The target is a GNAT family N-acetyltransferase from Mammaliicoccus: MFIRNATDNDIQTIYEIANEEGWQTFSVDKIRQLLMTSHIIVVEDNQEIVGYTRFLTDQNVTLYITEIIISKNHRKKGYAKASINYLQNLYPAIRIELLSENNGFYEKLNFRNIGTGYRLP

The starting nanobody, numbered sequentially along its chain: QVQLVESGGGLVQAGGSLRLSCAASGFTFGTAQVAWFRRAPGKEREFVAAIFGSNDFTFYTDSVKGRFTISRDHAKNTVSLQMNSLRPEDTAVYYCATRDEKRNTDYWGQGTRVTVSA

In silico complex, binder last:
């Protein structure tokens, strides 16, 4: 397993992972745009990309995780935890924040609930 | 001129132990990602274990969890793989690899052979 920055060669695989079981999130073109305007890291295991994490950061105070997606066949193997640990080591003093759809998972990783999120629209 | 050199391979009976070592020259592991891979005869190379970060976070493939331990020695600039309770299916050439984050480049060693007899 290596965790690394995504490259253009990863866009198709990121698309497949993001849209696994549903064509509801991002087109290939949208992912290409997001690679230019945000940060994407991938988990590579046995020459296969098994998941990705996209995030926004000022590189100083806040790192906001927009999504962590692990491929369906590779879930519950600790890849998401490994990705969060990678970001903590890349930015050791930074606040890592997100909107949770699975509170139990993040609480087990020592995330603290800091309030309620609001989205417009 | 980066070079990774694995050592500690050999022949061992099932249930035995070996300790592999990976030494780097021209590169300081520091907090970088370092991983062990293995290639069994006639098979593709597969991931075994990794270590990274200042807290030495470790990750293992399922088949070696609880038997293998990866560790890092900063003073010697080495990464080790302690392999306990070895099985014949652990027979492979074991490779050390590291990622240079600044250059977005991987370095690989030549490998060390481990043979586990029944």
């Amino acid at each position: 397993m290596f965790i690394r920055n995504a490259t253009d060669n990863d866009i198709q695989t990121i698309y497949e992972i993001a849209n696994e079981e549903g064509w509801q999130t991002f087109s290939v073109d949208k992912i290409r745009q997001l690679l230019m305007t945000s940060h994407i890291i991938v988990v590579e295991d046995n020459q296969e990309i098994v998941g990705y994490t996209r995030f926004l950061t000022d590189q100083n105070v806040t790192l906001y995780i927009t999504e962590i997606i692990i491929s369906k066949n590779h879930r519950k193997k600790g890849y998401a935890k490994a990705s969060i640990n990678y970001l903590q080591n890349l930015y050791p003093a930074i606040r890592i924040e997100l909107l949770s759809e699975n509170n139990g998972f993040y609480e087990k990783l020592n995330f603290r609930n800091i309030g309620t999120g609001y989205r417009l629209p | 001129q980066v070079q990774l050199v694995e050592s500690g391979g050999g022949l061992v009976q099932a249930g035995g132990s070996l300790r592999l070592s990976c030494a780097a020259s021209g590169f300081t592991f520091g907090t970088a990602q370092v991983a062990w891979f293995r290639r069994a005869p006639g098979k593709e190379r597969e991931f075994v274990a990794a270590i990274f970060g200042s807290n030495d976070f470790t990750f293992y493939t399922d088949s070696v969890k609880g038997r293998f331990t990866i560790s890092r020695d900063h003073a010697k600039n080495t990464v080790s793989l302690q392999m306990n309770s070895l099985r014949p299916e652990d027979t492979a050439v074991y490779y050390c690899a590291t990622r240079d984050e600044k250059r977005n480049t991987d370095y690989w060693g030549q490998g060390t052979r481990v043979t586990v007899s029944a």

Every structure and binding outcome described here is a computed prediction, not a measurement.

In round 1, what does F59->S in the binder's CDR2 loop do?

Prediction: It scores far below the starting design, which remains the baseline. F59 rests against target M1, K77, G78 and Y79, and with serine there is no reliable model of the complex. Serine is probably too small and polar to cover this patch.

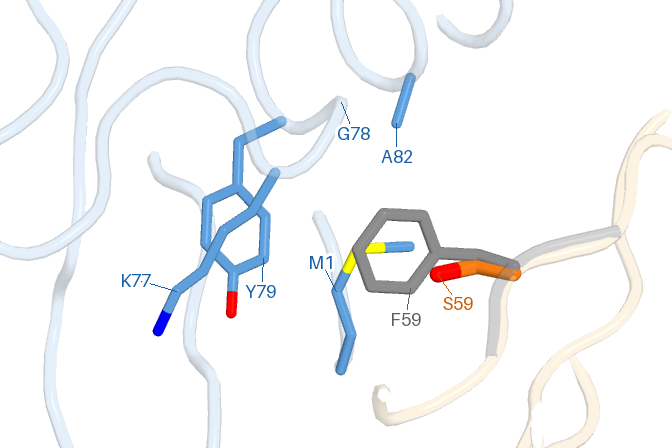
F59->S is overlaid on the baseline pose near target M1 and K77 to Y79, with the old side chain gray, the new one orange and target residues blue. Here and below, any dashes link polar atoms that lie close in one sampled model; the discussion ignores those that don't recur across predictions.

How do the CDR2 changes S54->P, N55->D and F57->Y fare in round 2?

Prediction: They are predicted to impair binding greatly, leaving the binder's placement uncertain. In the baseline, S54 and N55 hydrogen-bond to target N89, while F57 lies along the same helix at K81, A82 and N85. Proline may distort the loop, but no single change can be blamed.

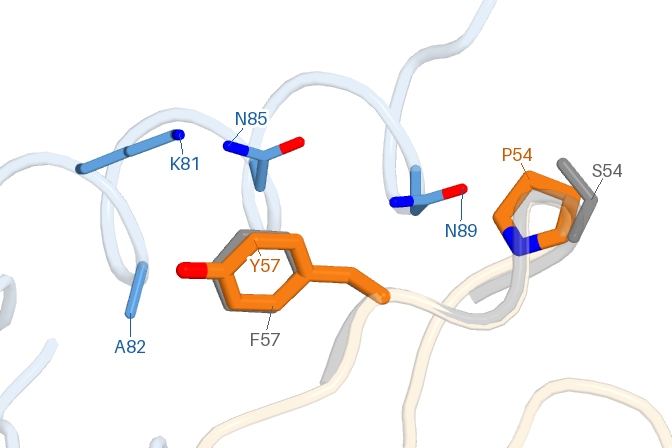
F57->Y and S54->P are overlaid on the baseline pose beside target K81, A82, N85 and N89.

What if round 3 combines S54->Y and F59->Y with D106->F in CDR3?

Prediction: The variant scores far below the baseline, with no dependable pose. Binder D106 only grazes target F2, whereas S54 and F59 have established contacts that the tyrosines might disturb.

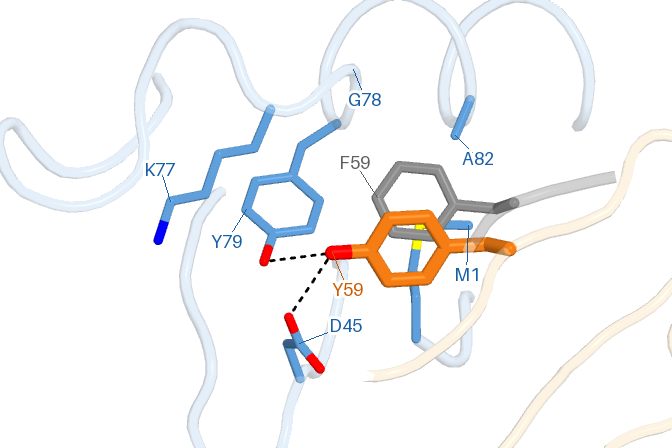
F59->Y is shown near target M1, D45 and K77 to Y79.

In round 4, what comes of A35->Y in CDR1, S54->Y in CDR2 and R99->L in CDR3?

Prediction: This set is predicted to impair binding severely. Binder A35 and R99 both touch target F2, and R99 also meets R4 on the same strand. Tyrosine may not fit in alanine's space, though the variant's model is too uncertain to tell.

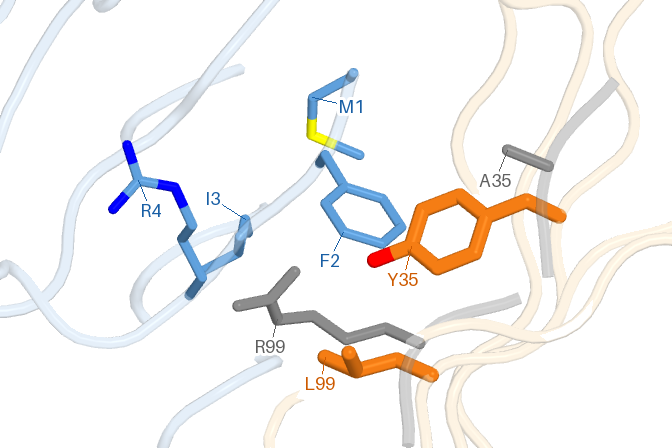
R99->L and A35->Y appear beside target M1 to R4.

How does round 5 turn out, with F59->Y plus T98->W and R99->W in CDR3?

Prediction: It scores far below the baseline and cannot be placed reliably. Binder T98 originally just brushes target F2, so adjacent tryptophans could crowd this spot or reshape the loop.

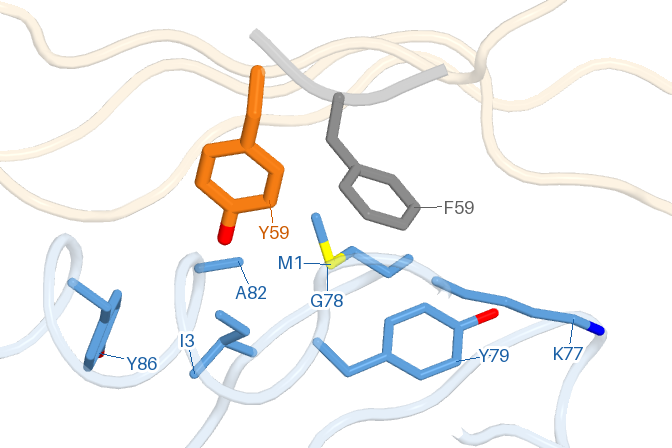
F59->Y is drawn with target M1, K77 to Y79 and A82.

What happens in round 6 with S54->D, N55->D and T58->E in CDR2?

Prediction: These changes are predicted to impair binding sharply, and no clear pose emerges. Binder T58 has no consistent target contact, but S54 and N55 bond to target N89. Clustered negative charges may unsettle that arrangement.

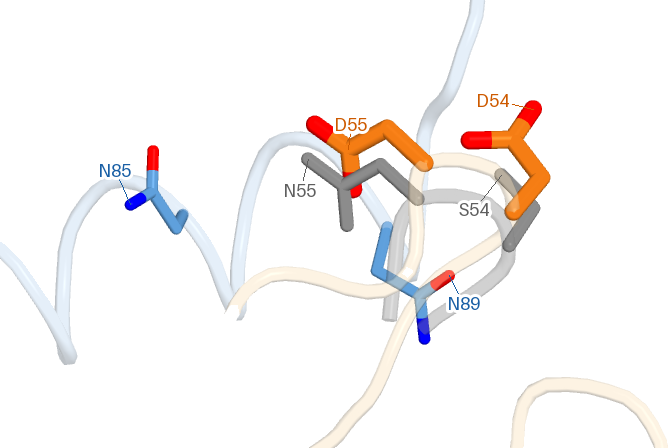
S54->D and N55->D are shown with target N85 and N89.

What does F57->G do alone in round 7?

Prediction: The design scores far below the baseline, and its docking becomes uncertain. Glycine removes the CDR2 ring that covers target K81, A82 and N85, and may also loosen the loop.

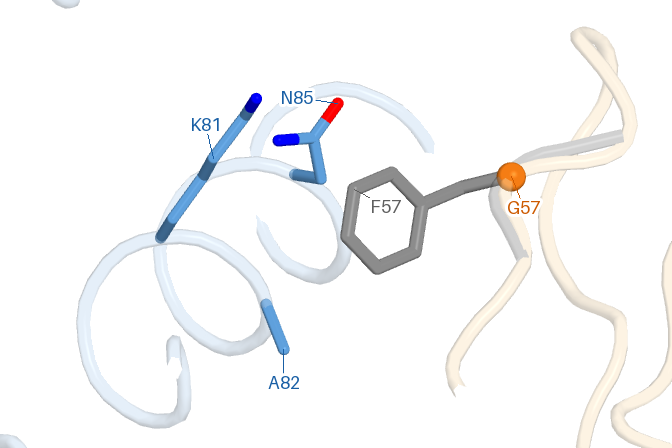
F57->G is superimposed on the baseline pose by target K81, A82 and N85.

In round 8, how does F57->R fare with the CDR3 changes R99->W and E101->K?

Prediction: Together they score far below the baseline, without a trustworthy pose. Binder E101 originally touches and hydrogen-bonds to target Y86. The new positive charges might be unwelcome near target K81 and R4, though losing the F57 ring could be enough.

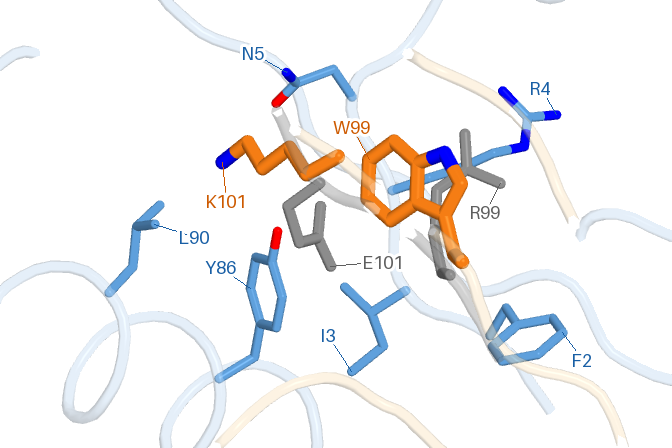
R99->W and E101->K are overlaid on the baseline pose near target F2, R4 and Y86.

What is the effect of Q33->V in CDR1 in round 9?

Prediction: It is predicted to impair binding heavily, leaving the complex poorly defined. Q33 nestles against target F2, I3 and Y86 and hydrogen-bonds to the I3 backbone. Valine's side chain is shorter and cannot make that bond, which plausibly explains the loss.

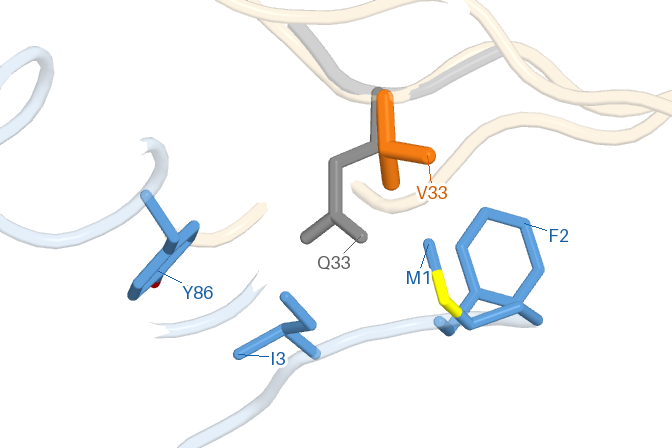
Q33->V is laid over the baseline pose beside target F2, I3 and Y86.

Where do N55->S, F59->Y and E101->D leave the design in round 10?

Prediction: It scores far below the baseline, with no convincing pose despite the conservative chemistry. The shorter side chains at binder 55 and 101 may miss target N89 and Y86, or the added hydroxyl at 59 may fit poorly.

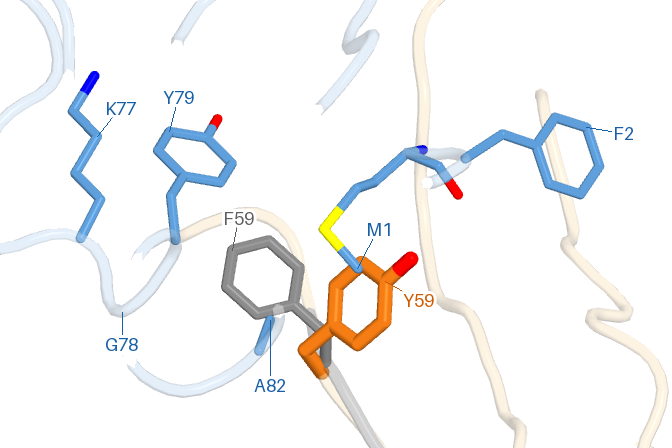
F59->Y is overlaid on the baseline pose near target M1 and K77 to Y79.

What about N55->D, T98->I and E101->R in round 11?

Prediction: The combination scores far below the baseline, which is still the starting design. It replaces hydrogen-bond partners of target N89 and Y86, but the new geometry is too doubtful to identify a cause.

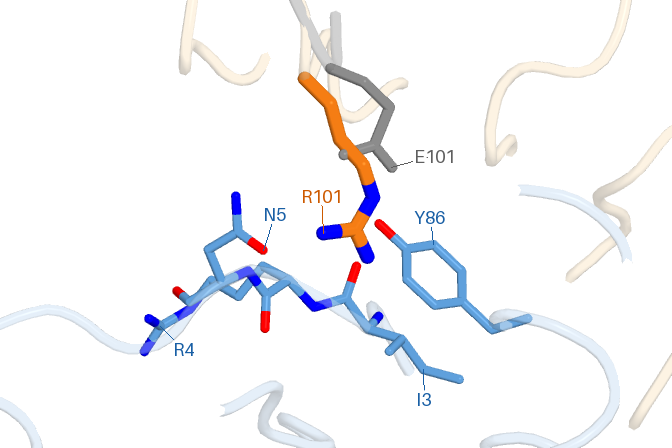
E101->R is superimposed on the baseline pose near target R4 and Y86.

In round 12, what follows from A50->I in CDR2?

Prediction: It is predicted to improve binding and becomes the baseline. Alanine hardly reaches target M1, whereas isoleucine presses against M1 and F2, probably filling spare hydrophobic space. Elsewhere, binder D106 settles against target F2, and binder F52 loses contact with target A82.

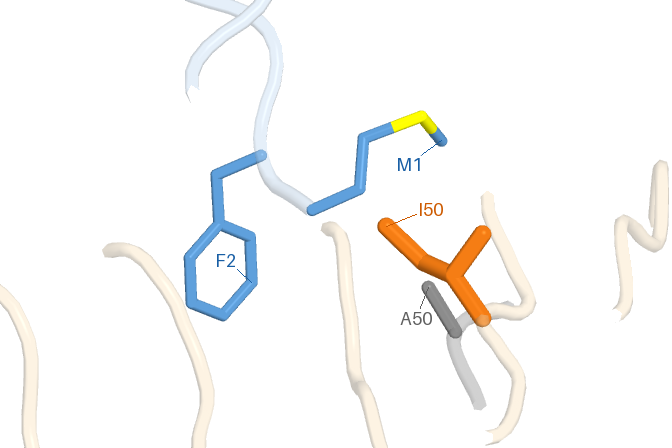
A50->I is shown beside target M1 and F2.

How does this baseline respond to F57->H in round 13?

Prediction: The variant scores far below it and has no reliable pose. Histidine keeps a ring but is smaller and more polar, suggesting that the target helix at K81, A82 and N85 prefers a broad nonpolar face.

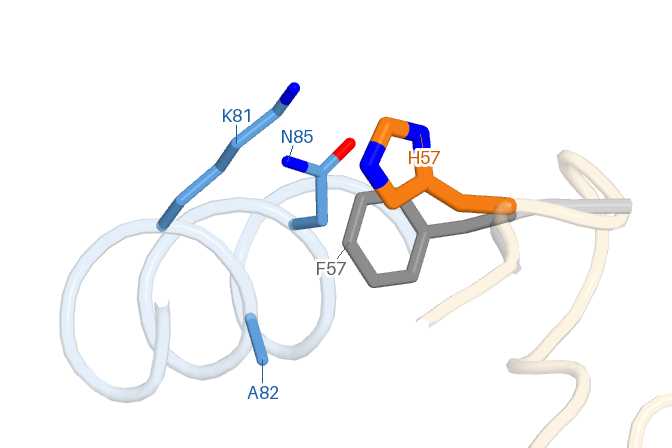
F57->H is overlaid on the baseline pose by target K81, A82 and N85.

What do I50->Q and N55->T in CDR2, with A97->M in CDR3, do in round 14?

Prediction: They are predicted to impair binding greatly, leaving the orientation unresolved. Glutamine puts a polar group where isoleucine meets target M1 and F2, and methionine may overfill alanine's place against F2. Threonine could also lose the bond to target N89.

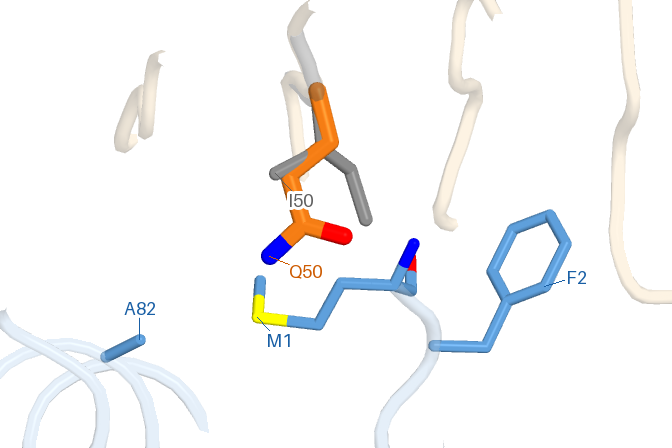
I50->Q is laid over the baseline pose near target M1, F2 and A82.

In round 15, how does F52->W in CDR2 compare?

Prediction: It scores about level with the baseline and is not kept. Phenylalanine touches target N85 and Y86. Tryptophan also reaches M1, I3, A82 and N89 and hydrogen-bonds to N85, while binder F57 loses target K81. The contacts do not clearly explain why this wider reach brings no gain.

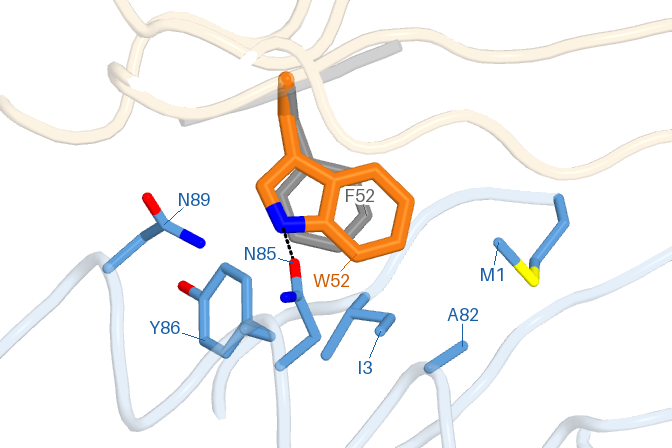
F52->W appears among target M1, I3, A82, N85, Y86 and N89.

What does E101->V in CDR3 bring in round 16?

Prediction: It is predicted to leave binding essentially unchanged, so E101 stays. Valine gives up the hydrogen bond to target Y86 and only skims that residue, and binder D106 slips off target F2. These contacts therefore seem dispensable.

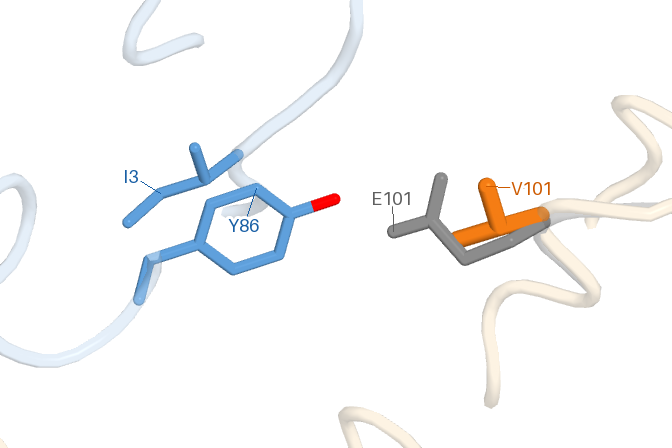
E101->V is drawn with target I3 and Y86.

How does round 17 go, with I50->Y in CDR2 and A97->G and D106->Y in CDR3?

Prediction: The design scores above the baseline, and all three changes are kept. Y50 maintains contact with target M1 and F2. G97 largely withdraws from F2, while Y106 lies against it and adds a hydrogen bond to target E44. Binder framework residue W108 now meets F2 too, and binder F52 trades target N85 for N89. Glycine may make room for the rings, but no change can be credited individually.

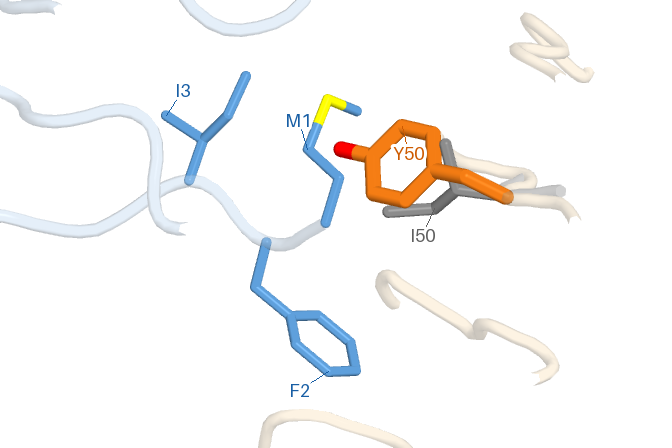
I50->Y is shown beside target M1, F2 and I3.

The best design overall carries A50->Y, A97->G and D106->Y, has a confidently modelled interface and scores far above the start: QVQLVESGGGLVQAGGSLRLSCAASGFTFGTAQVAWFRRAPGKEREFVAYIFGSNDFTFYTDSVKGRFTISRDHAKNTVSLQMNSLRPEDTAVYYCGTRDEKRNTYYWGQGTRVTVSA

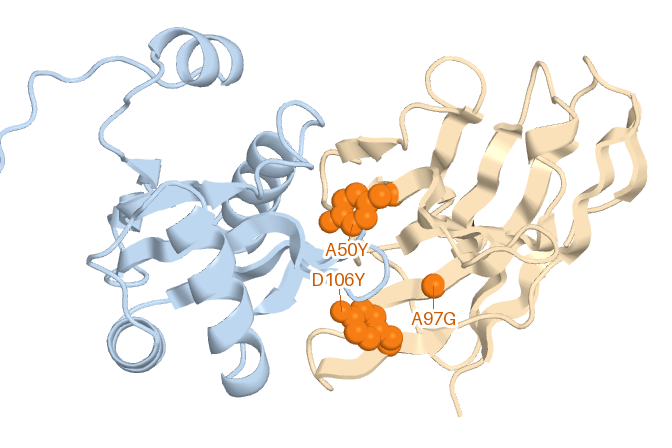
The final complex has the target in pale blue and the binder in pale orange, with side chains that differ from the start as orange spheres.

What does this target want from a binder?

The predictions favor a hydrophobic, largely aromatic enclosure for target M1 and F2. Binder position 50 does well with isoleucine, and better with tyrosine accompanied by G97 and Y106. A35, R99 and framework residues F37, F47 and W108 complete the enclosure.

They also favor keeping binder Q33 for its bond to the target I3 backbone, F57 against the target helix, and F59 over target M1 and K77 to Y79. Valine at 33, glycine or histidine at 57, and serine at 59 are each predicted to impair binding greatly. By contrast, position 52 accepts tryptophan and 101 accepts valine, without benefit.

Small, neutral, polar S54 and N55 look safest beside target N89. Acids there, tyrosine at 59 and added bulk at 35, 97 or 98 all appear in poorly scoring designs, though only alongside other changes, so the case for avoiding them is less certain.